# A minibinder against ribosomal RNA small subunit methyltransferase G

The starting design is a 63-residue minibinder that lays its third helix, and the loop after it, against bacterial ribosomal RNA small subunit methyltransferase G. All structures and binding effects described here come from computation, not from experiment.

Target sequence: MSRLPLTPAEQAHLRLLERWRKAMNLIGPGPAEPHFEDAARAVGWLEAPEGLWADLGSGAGFPGVALAARFPSLRVWLVEPRARRAAFLEQVAAEAGLGNVTVQRCRSETLNDTFFDGVVSRAYKPPEAFLEDAARLLRPGGIAILMLARQDPPPAPGLEVFHVEHYALEGRPRAAVAYRATDKKAG

Starting binder sequence: MKEIIKRIKEIGISLEEVRAILKSKSGKVFYYMVKFIAQLVLPDDDDEDVDDETVINFYKAIA

Predicted structure:
Amino acid sequence: MSRLPLTPAEQAHLRLLERWRKAMNLIGPGPAEPHFEDAARAVGWLEAPEGLWADLGSGAGFPGVALAARFPSLRVWLVEPRARRAAFLEQVAAEAGLGNVTVQRCRSETLNDTFFDGVVSRAYKPPEAFLEDAARLLRPGGIAILMLARQDPPPAPGLEVFHVEHYALEGRPRAAVAYRATDKKAG
Amino acid sequence: MKEIIKRIKEIGISLEEVRAILKSKSGKVFYYMVKFIAQLVLPDDDDEDVDDETVINFYKAIA
């Protein structure tokens, strides 16, 4: 009962990941499926999200591919500075038929201020640094989702926690902490 | 060619496997698979993108 079914796009993502993970070290050793459950739990609670979202430091595509697959009305940027990983993500979007995905080969620092309706990240930067990015990048009312192994959300000027998704991943506690961007002033 | 084959082996596949993978793809999926493999194999620097002309020439070299 702890796993959500994969969409067809996520199934394509899993197939590509399994084929190429040895060549690229896209994920660590062990089964790939928990990464998909982690992503699904982190974003699957969202209610009709809209607009432009970015997965910062997307890497192997978590959670950004799940976000795009589960919410086809979103526009999703997979932001990944490394050329090989960005090319992998382009292949994922093509094979999965994800017309709502753009792969952006850049660092988060080059993205425009106040541009996104949502940002998500797993393990791209320390949590506080991600939240600084989120505060800069989000439009007012935008959503930041931070995926944590620990349950305590860090403080974040300009962002307010409004939801925490608690779940277990292979018996270990995980949390996806959702912040909403307030006015552009930090406090 | 010999250097390309060596680099393909270093990522854990053979030239024959690359050809088989590419023959199973068509259209946009084919193009992005060629680009992905070229990106793994050709640049020494993970900051360097391969452009469309390089992708096409890579495919011609390994086909």
């Amino acid at each position: 009962m702890s796993r959500l079914p994969l969409t067809p796009a996520e199934q394509a993502h899993l197939r590509l990941l399994e084929r190429w993970r040895k060549a690229m070290n896209l994920i660590g050793p062990g089964p790939a499926e928990p990464h998909f459950e982690d992503a699904a739990r982190a974003v699957g609670w969202l209610e009709a999200p809209e607009g432009l979202w970015a997965d910062l430091g997307s890497g192997a595509g978590f959670p950004g591919v799940a976000l795009a697959a589960r919410f086809p009305s979103l526009r999703v940027w997979l932001v990944e500075p490394r050329a090989r990983r960005a090319a992998f993500l382009e292949q994922v979007a093509a094979e999965a038929g994800l017309g709502n995905v753009t792969v952006q080969r850049c660092r988060s620092e080059t993205l425009n201020d106040t541009f996104f309706d949502g940002v998500v990240s797993r393990a791209y930067k320390p949590p506080e640094a991600f939240l600084e990015d989120a505060a800069r990048l989000l439009r007012p009312g935008g959503i930041a989702i931070l995926m944590l192994a620990r349950q305590d959300p860090p403080p974040a000027p300009g962002l307010e926690v409004f939801h925490v998704e608690h779940y277990a991943l292979e018996g270990r506690p995980r949390a996806a902490v959702a912040y909403r961007a307030t006015d552009k002033k930090a406090g | 060619m010999k250097e390309i084959i060596k680099r393909i082996k270093e990522i854990g596949i053979s030239l024959e496997e690359v050809r088989a993978i590419l023959k199973s793809k068509s259209g946009k999926v084919f193009y992005y698979m060629v680009k992905f493999i070229a990106q793994l194999v050709l640049p020494d620097d993970d900051d360097e993108d391969v452009d469309d002309e390089t992708v096409i020439n890579f495919y011609k070299a390994i086909a």

On binder helix 3, Met33, Phe36, Ile37 and Leu40 gather around the target's Trp20, with Phe36 also reaching Met24, Ala87 and Phe88. The binder's Lys25 and Lys35 form salt bridges with the target's Glu95 and Glu90. In the binder's loop, Asp46 hydrogen-bonds to the backbone of target Ala83 and Arg84, and Asp49 pairs with target Arg105.

Every change is made in the binder, and each variant is compared with its parent, the best design up to that point.

## Helix 3 and the Asp46 loop

Do I13A, F36K and D46E together leave the binder binding better or worse than the parent?

Prediction: Far worse. The variant has no reliable modelled pose, so its contacts cannot be described. In the parent, Ile13 and Phe36 both touch the target's Trp20, and Asp46 holds the target backbone. Putting a charged lysine in a hydrophobic patch is a plausible cause, but any of the three changes could contribute.

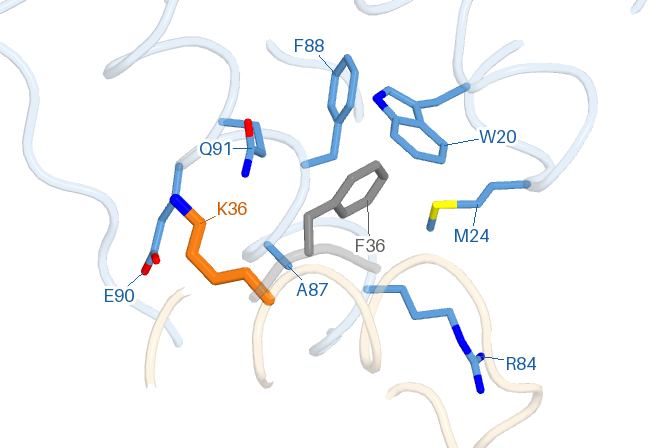
F36K near target Trp20, Met24, Ala87 and Phe88, with the old side chain gray, the new one orange and target residues blue. Only one of the repeated predictions is pictured each time, with dashes for its possible hydrogen bonds; a bond that most other predictions lack is treated as absent in the text.

Is the D46N variant better, worse or the same for binding the target?

Prediction: Worse. Asp46 rests against the target's Arg82 and Arg84 and bonds to the backbone of Ala83 and Arg84, whereas Asn46 keeps no lasting contact. Asparagine is nearly the same shape, so the lost negative charge probably matters beside these arginines. New backbone bonds from binder Gln39 and Leu40 to Arg84 do not compensate.

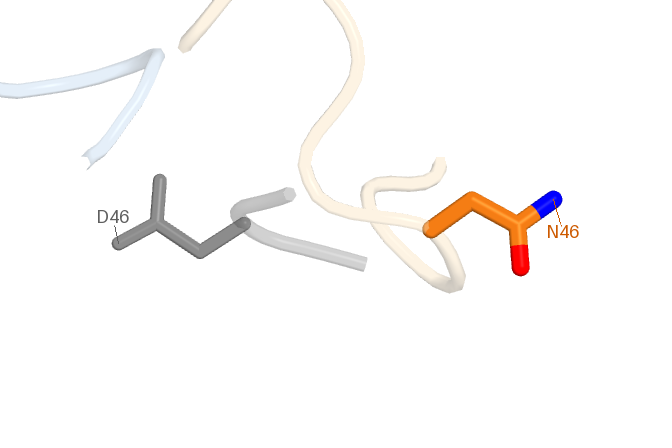
D46N, with the old binder overlaid on the new pose and no target residue near enough to show.

Does the D46Y variant outperform the parent at binding?

Prediction: No, it underperforms. Tyr46 only grazes the target's Ala83, and the aspartate's hydrogen bonds are gone. The binder's Asp44 picks up a salt bridge with target Arg84, but that is not enough. Like asparagine, tyrosine is uncharged, which suggests that this site prefers a compact carboxylate.

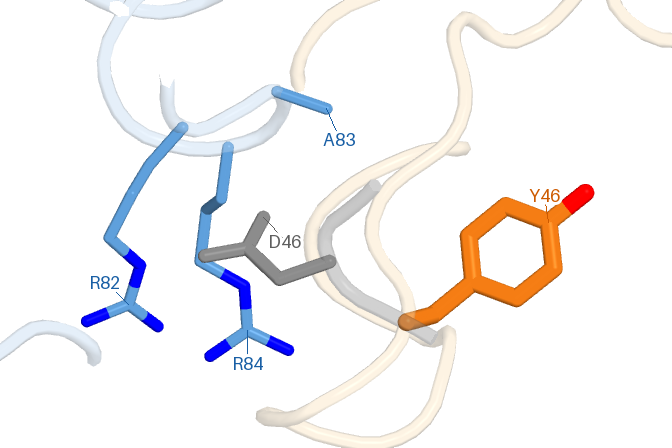
D46Y beside target Arg82, Ala83 and Arg84.

Should the variant with A20E, S24T and F36L be considered a downgrade?

Prediction: No, essentially a lateral move. Binder positions 20 and 24, on helix 2, make no consistent contact before or after. Leu36 meets the same target residues as Phe36, namely Trp20, Met24, Ala87 and Phe88, so an aromatic ring appears dispensable. The starting design remains the parent.

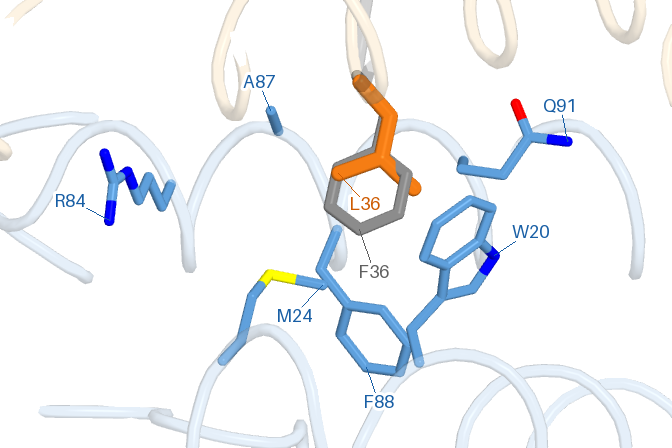
F36L among target Trp20, Met24, Ala87 and Phe88.

## Helix 4, helix 3 and the Arg105 contact

Does D52E leave the binder binding better or worse?

Prediction: Better. Position 52 lies on binder helix 4, and neither residue stays in touch with the target, so the contacts do not explain the gain. Glutamate generally suits helices better than aspartate and may steady the fold. D52E is carried forward.

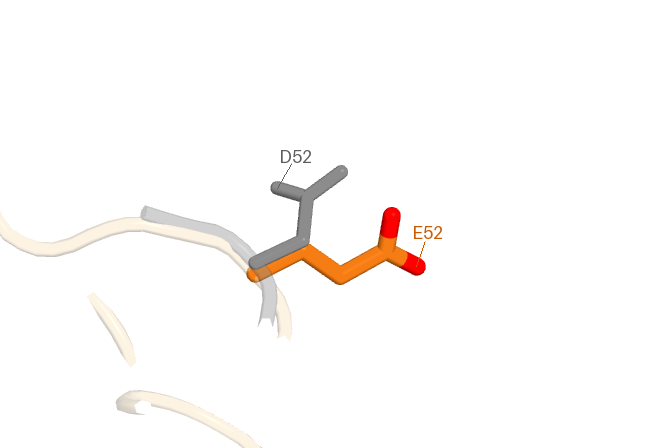
D52E, with no target residue near enough to show.

Is the variant with V29S, F36L and D49E better, worse or the same as this parent?

Prediction: Better. Val29, on helix 3, leans on the target's Ala94 and Glu95, while Ser29 hydrogen-bonds to Gln91 and Glu95. Leu36 keeps the hydrophobic partners of Phe36. Glu49 retains the salt bridge to target Arg105, though it comes near the like-charged Glu90. No single change can be credited, and all three pass into the new parent.

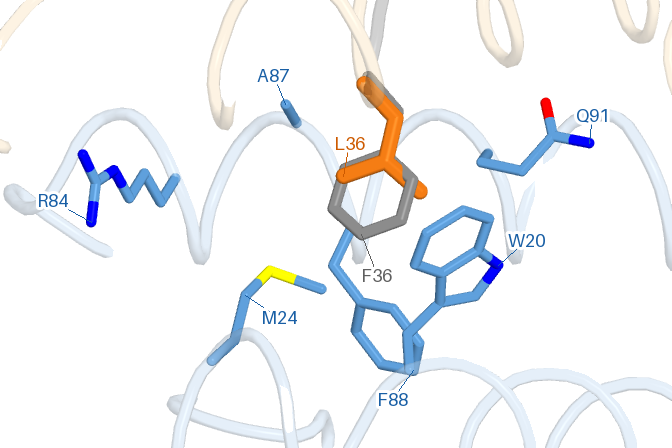
F36L with target Trp20, Met24, Phe88 and Gln91 around it.

Does the E49R variant outperform the parent?

Prediction: No, it underperforms by a wide margin. The salt bridge to the target's Arg105 disappears, and Arg49 hardly reaches that residue. The binder's Asp46 also stops resting against target Arg84. Replacing an attraction with a like charge probably unsettles the loop.

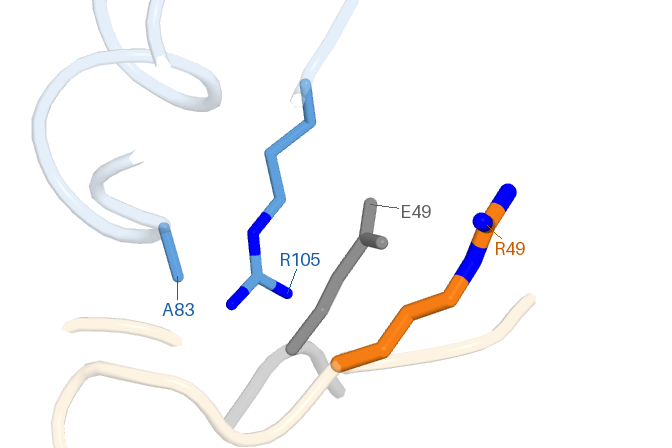
E49R near target Ala83 and Arg105.

Should S29A be considered a downgrade?

Prediction: No, the two are about level. Ala29 gives up the serine hydroxyl and the bond to the target's Glu95, but it bonds to Gln91 through the backbone and nestles against Ala94. The hydroxyl therefore seems optional. The parent keeps Ser29.

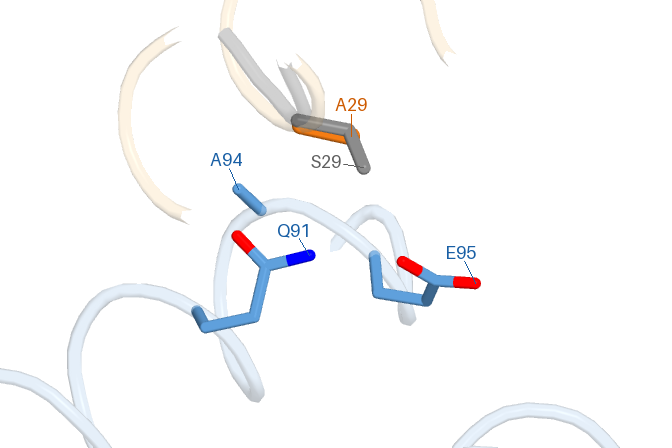
S29A beside target Gln91, Ala94 and Glu95.

With M33E and E49D together, does the binder hold the target more or less tightly than the parent does?

Prediction: Neither; binding looks about equal. Like Met33, Glu33 lies against the target's Trp20 and Gln91, and it adds a hydrogen bond to Trp20 and a salt bridge to Arg19. Asp49 still pairs with target Arg105 and is clear of Glu90. The cost of taking a charge out of water may offset the new bonds, or the two changes may cancel. Neither is kept.

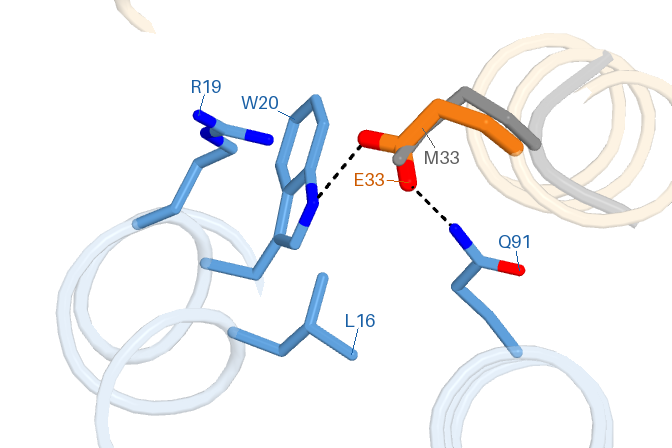
M33E among target Leu16, Arg19, Trp20 and Gln91.

## The Trp20 patch and its surroundings

Is the variant with I13R and L36Y better, worse or the same for binding?

Prediction: Far worse. Ile13, in a binder loop, has no regular target contact in this parent. Arg13 bonds to the backbone of the target's Arg19 but brings positive charges together. Tyr36 touches the same residues as Leu36, while adding a hydroxyl to a nonpolar site. Either change could be responsible.

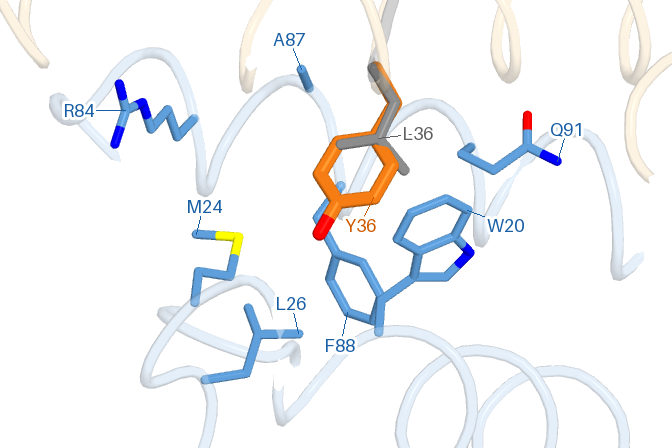
L36Y among target Trp20, Met24, Ala87 and Phe88.

Does the variant with L36Y and L40I outperform the parent?

Prediction: No, it falls far behind. Tyr36 leaves the hydrophobic patch for the target's Glu90. Ile40 keeps the contacts of Leu40 with Trp20 and Met24 and takes over Ala87 and Phe88, while binder Ser29 loses hydrogen bonds to Gln91 and Glu95. Helix 3 appears to have shifted. Tyr36 is the common suspect in this variant and the previous one, though it is not tested alone.

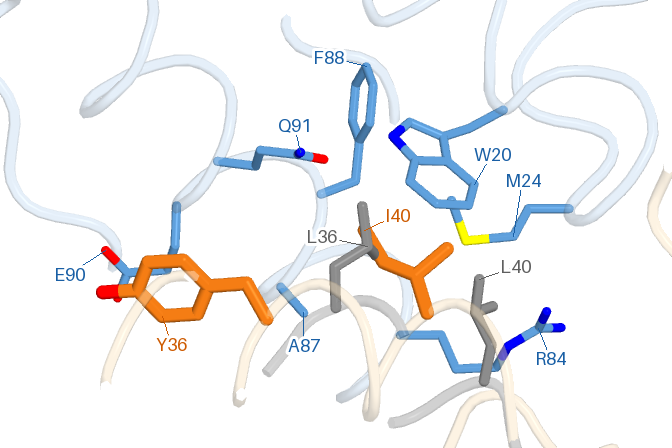
L40I and L36Y near target Trp20, Met24, Phe88 and Glu90.

Should the variant with E10K and E48V be considered a downgrade?

Prediction: No, an upgrade. Position 10, on binder helix 1, stays off the target, and loop position 48 only brushes the target's Ala83 with either residue. Binder Asp46 regains a hydrogen bond to the Ala83 backbone, while Asp47 loses its backbone bond to target Arg105. These small shifts offer no clear explanation. Both changes join the parent.

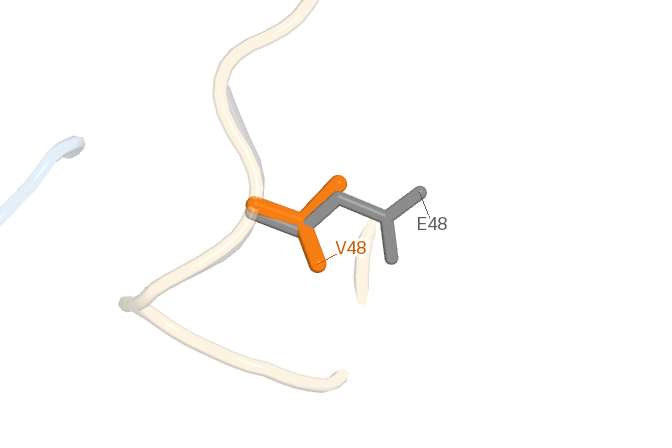
E48V, with no target residue near enough to show.

Do I11K, Y32N and L40Y leave the binder binding better or worse than this parent?

Prediction: Much worse. Ile11, on helix 1, skims the target's Trp20 and Ala23, whereas Lys11 approaches the positively charged Arg84. Asn32 bonds to the backbone of target Glu90 but gives up the tyrosine's contact with Ala94. Tyr40 touches Ala23 and Met24 but lacks the leucine's contact with Trp20. Binder Asp46 also loses part of its hold. Repulsion and poorer packing may both contribute.

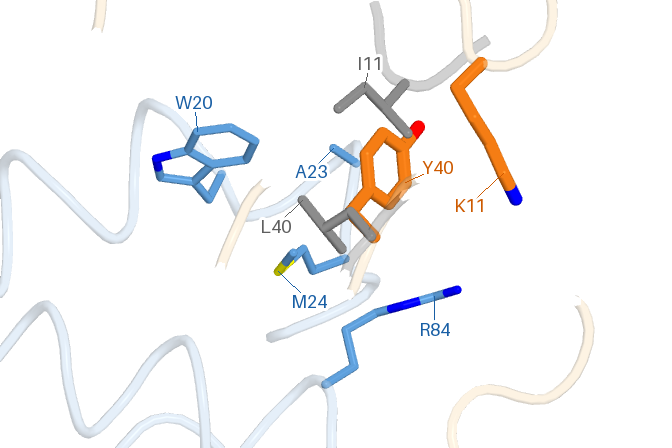
L40Y and I11K near target Trp20, Ala23, Met24 and Arg84.

Is the L36N variant better, worse or the same as the parent?

Prediction: Far worse. Asn36 hydrogen-bonds to the target's Gln91 but abandons Trp20, Met24, Ala87 and Phe88, and binder Ser29 loses its own bonds to Gln91. As a lone change, this is the clearest evidence that position 36 needs a hydrophobic side chain. Asparagine is also a poor helix former, which may add to the loss.

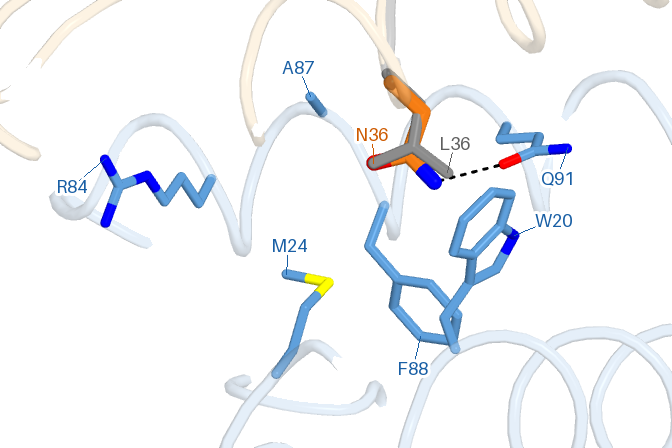
L36N near target Trp20, Met24, Phe88 and Gln91.

## The rim near Ala23 and Ala83

Does the I11Y variant outperform the parent?

Prediction: No, they perform alike. Where Ile11 makes only glancing contact, Tyr11 settles against the target's Ala23 and hydrogen-bonds to Arg84. Binder Leu36 meanwhile trades target Ala87 for Gln91. The added contacts may be too peripheral to matter, and Ile11 stays.

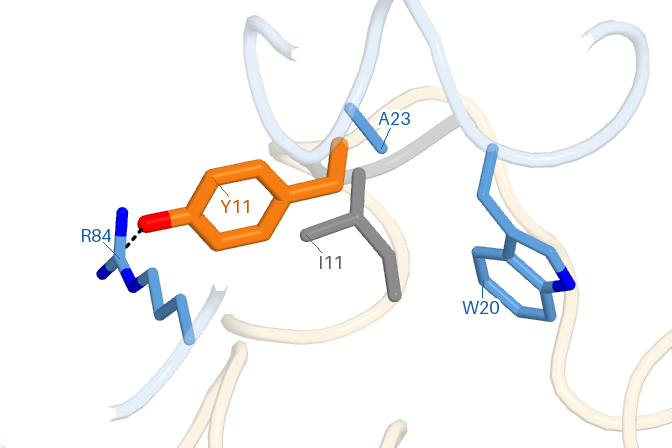
I11Y beside target Trp20, Ala23 and Arg84.

Should V48Y be considered a downgrade?

Prediction: No, essentially a sideways step. Tyr48, like Val48, scarcely reaches the target's Ala83, although binder Asp47 recovers its backbone bond to Arg105. This loop position seems to tolerate bulk without profiting from it. The parent keeps Val48.

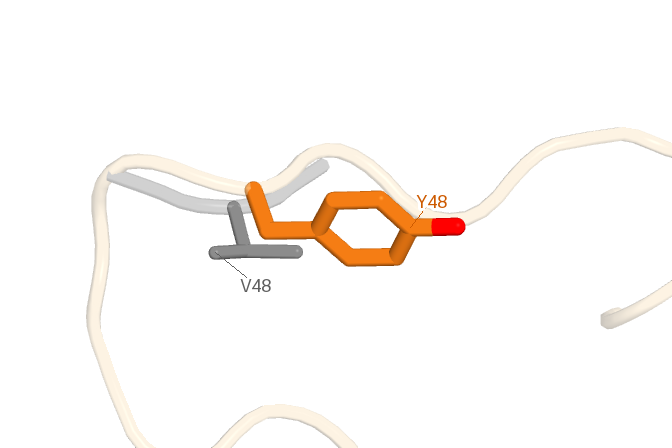
V48Y, with no target residue near enough to show.

## The whole interface

The best design overall carries E10K, V29S, F36L, E48V, D49E and D52E. It is predicted to bind far better than the starting design, and its interface is modelled with confidence.

Final binder sequence: MKEIIKRIKKIGISLEEVRAILKSKSGKSFYYMVKLIAQLVLPDDDDVEVDEETVINFYKAIA

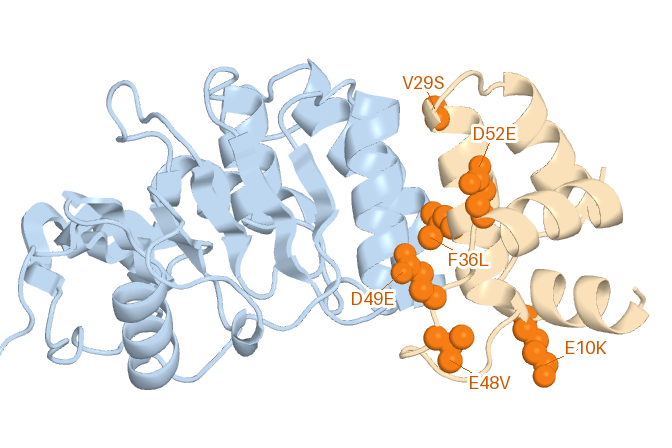
The final complex, with the target pale blue, the binder pale orange and side chains that differ from the start as orange spheres.

The predictions favor a hydrophobic helix face against the target's Trp20, Met24, Ala87 and Phe88. Binder position 36 is its center and suits leucine or phenylalanine, supported by Met33, Ile37 and Leu40. Asparagine at 36 is costly, and every variant with lysine or tyrosine there, or with Leu40 replaced, fares poorly, though always alongside other changes.

They also favor an acidic binder loop, with aspartate at 46 for the backbone of target Ala83 and Arg84, and glutamate or aspartate at 49 for Arg105. Along the target's Glu90 to Glu95 stretch, a small serine or alanine serves at binder position 29, while Lys25, Tyr32 and Lys35 keep their original contacts.

The predictions argue against losing the charge at 46, reversing it at 49 and, less certainly, placing positive side chains near the target's Arg19 or Arg84. Above all, they discourage trading the hydrophobic packing at position 36 for a hydrogen bond.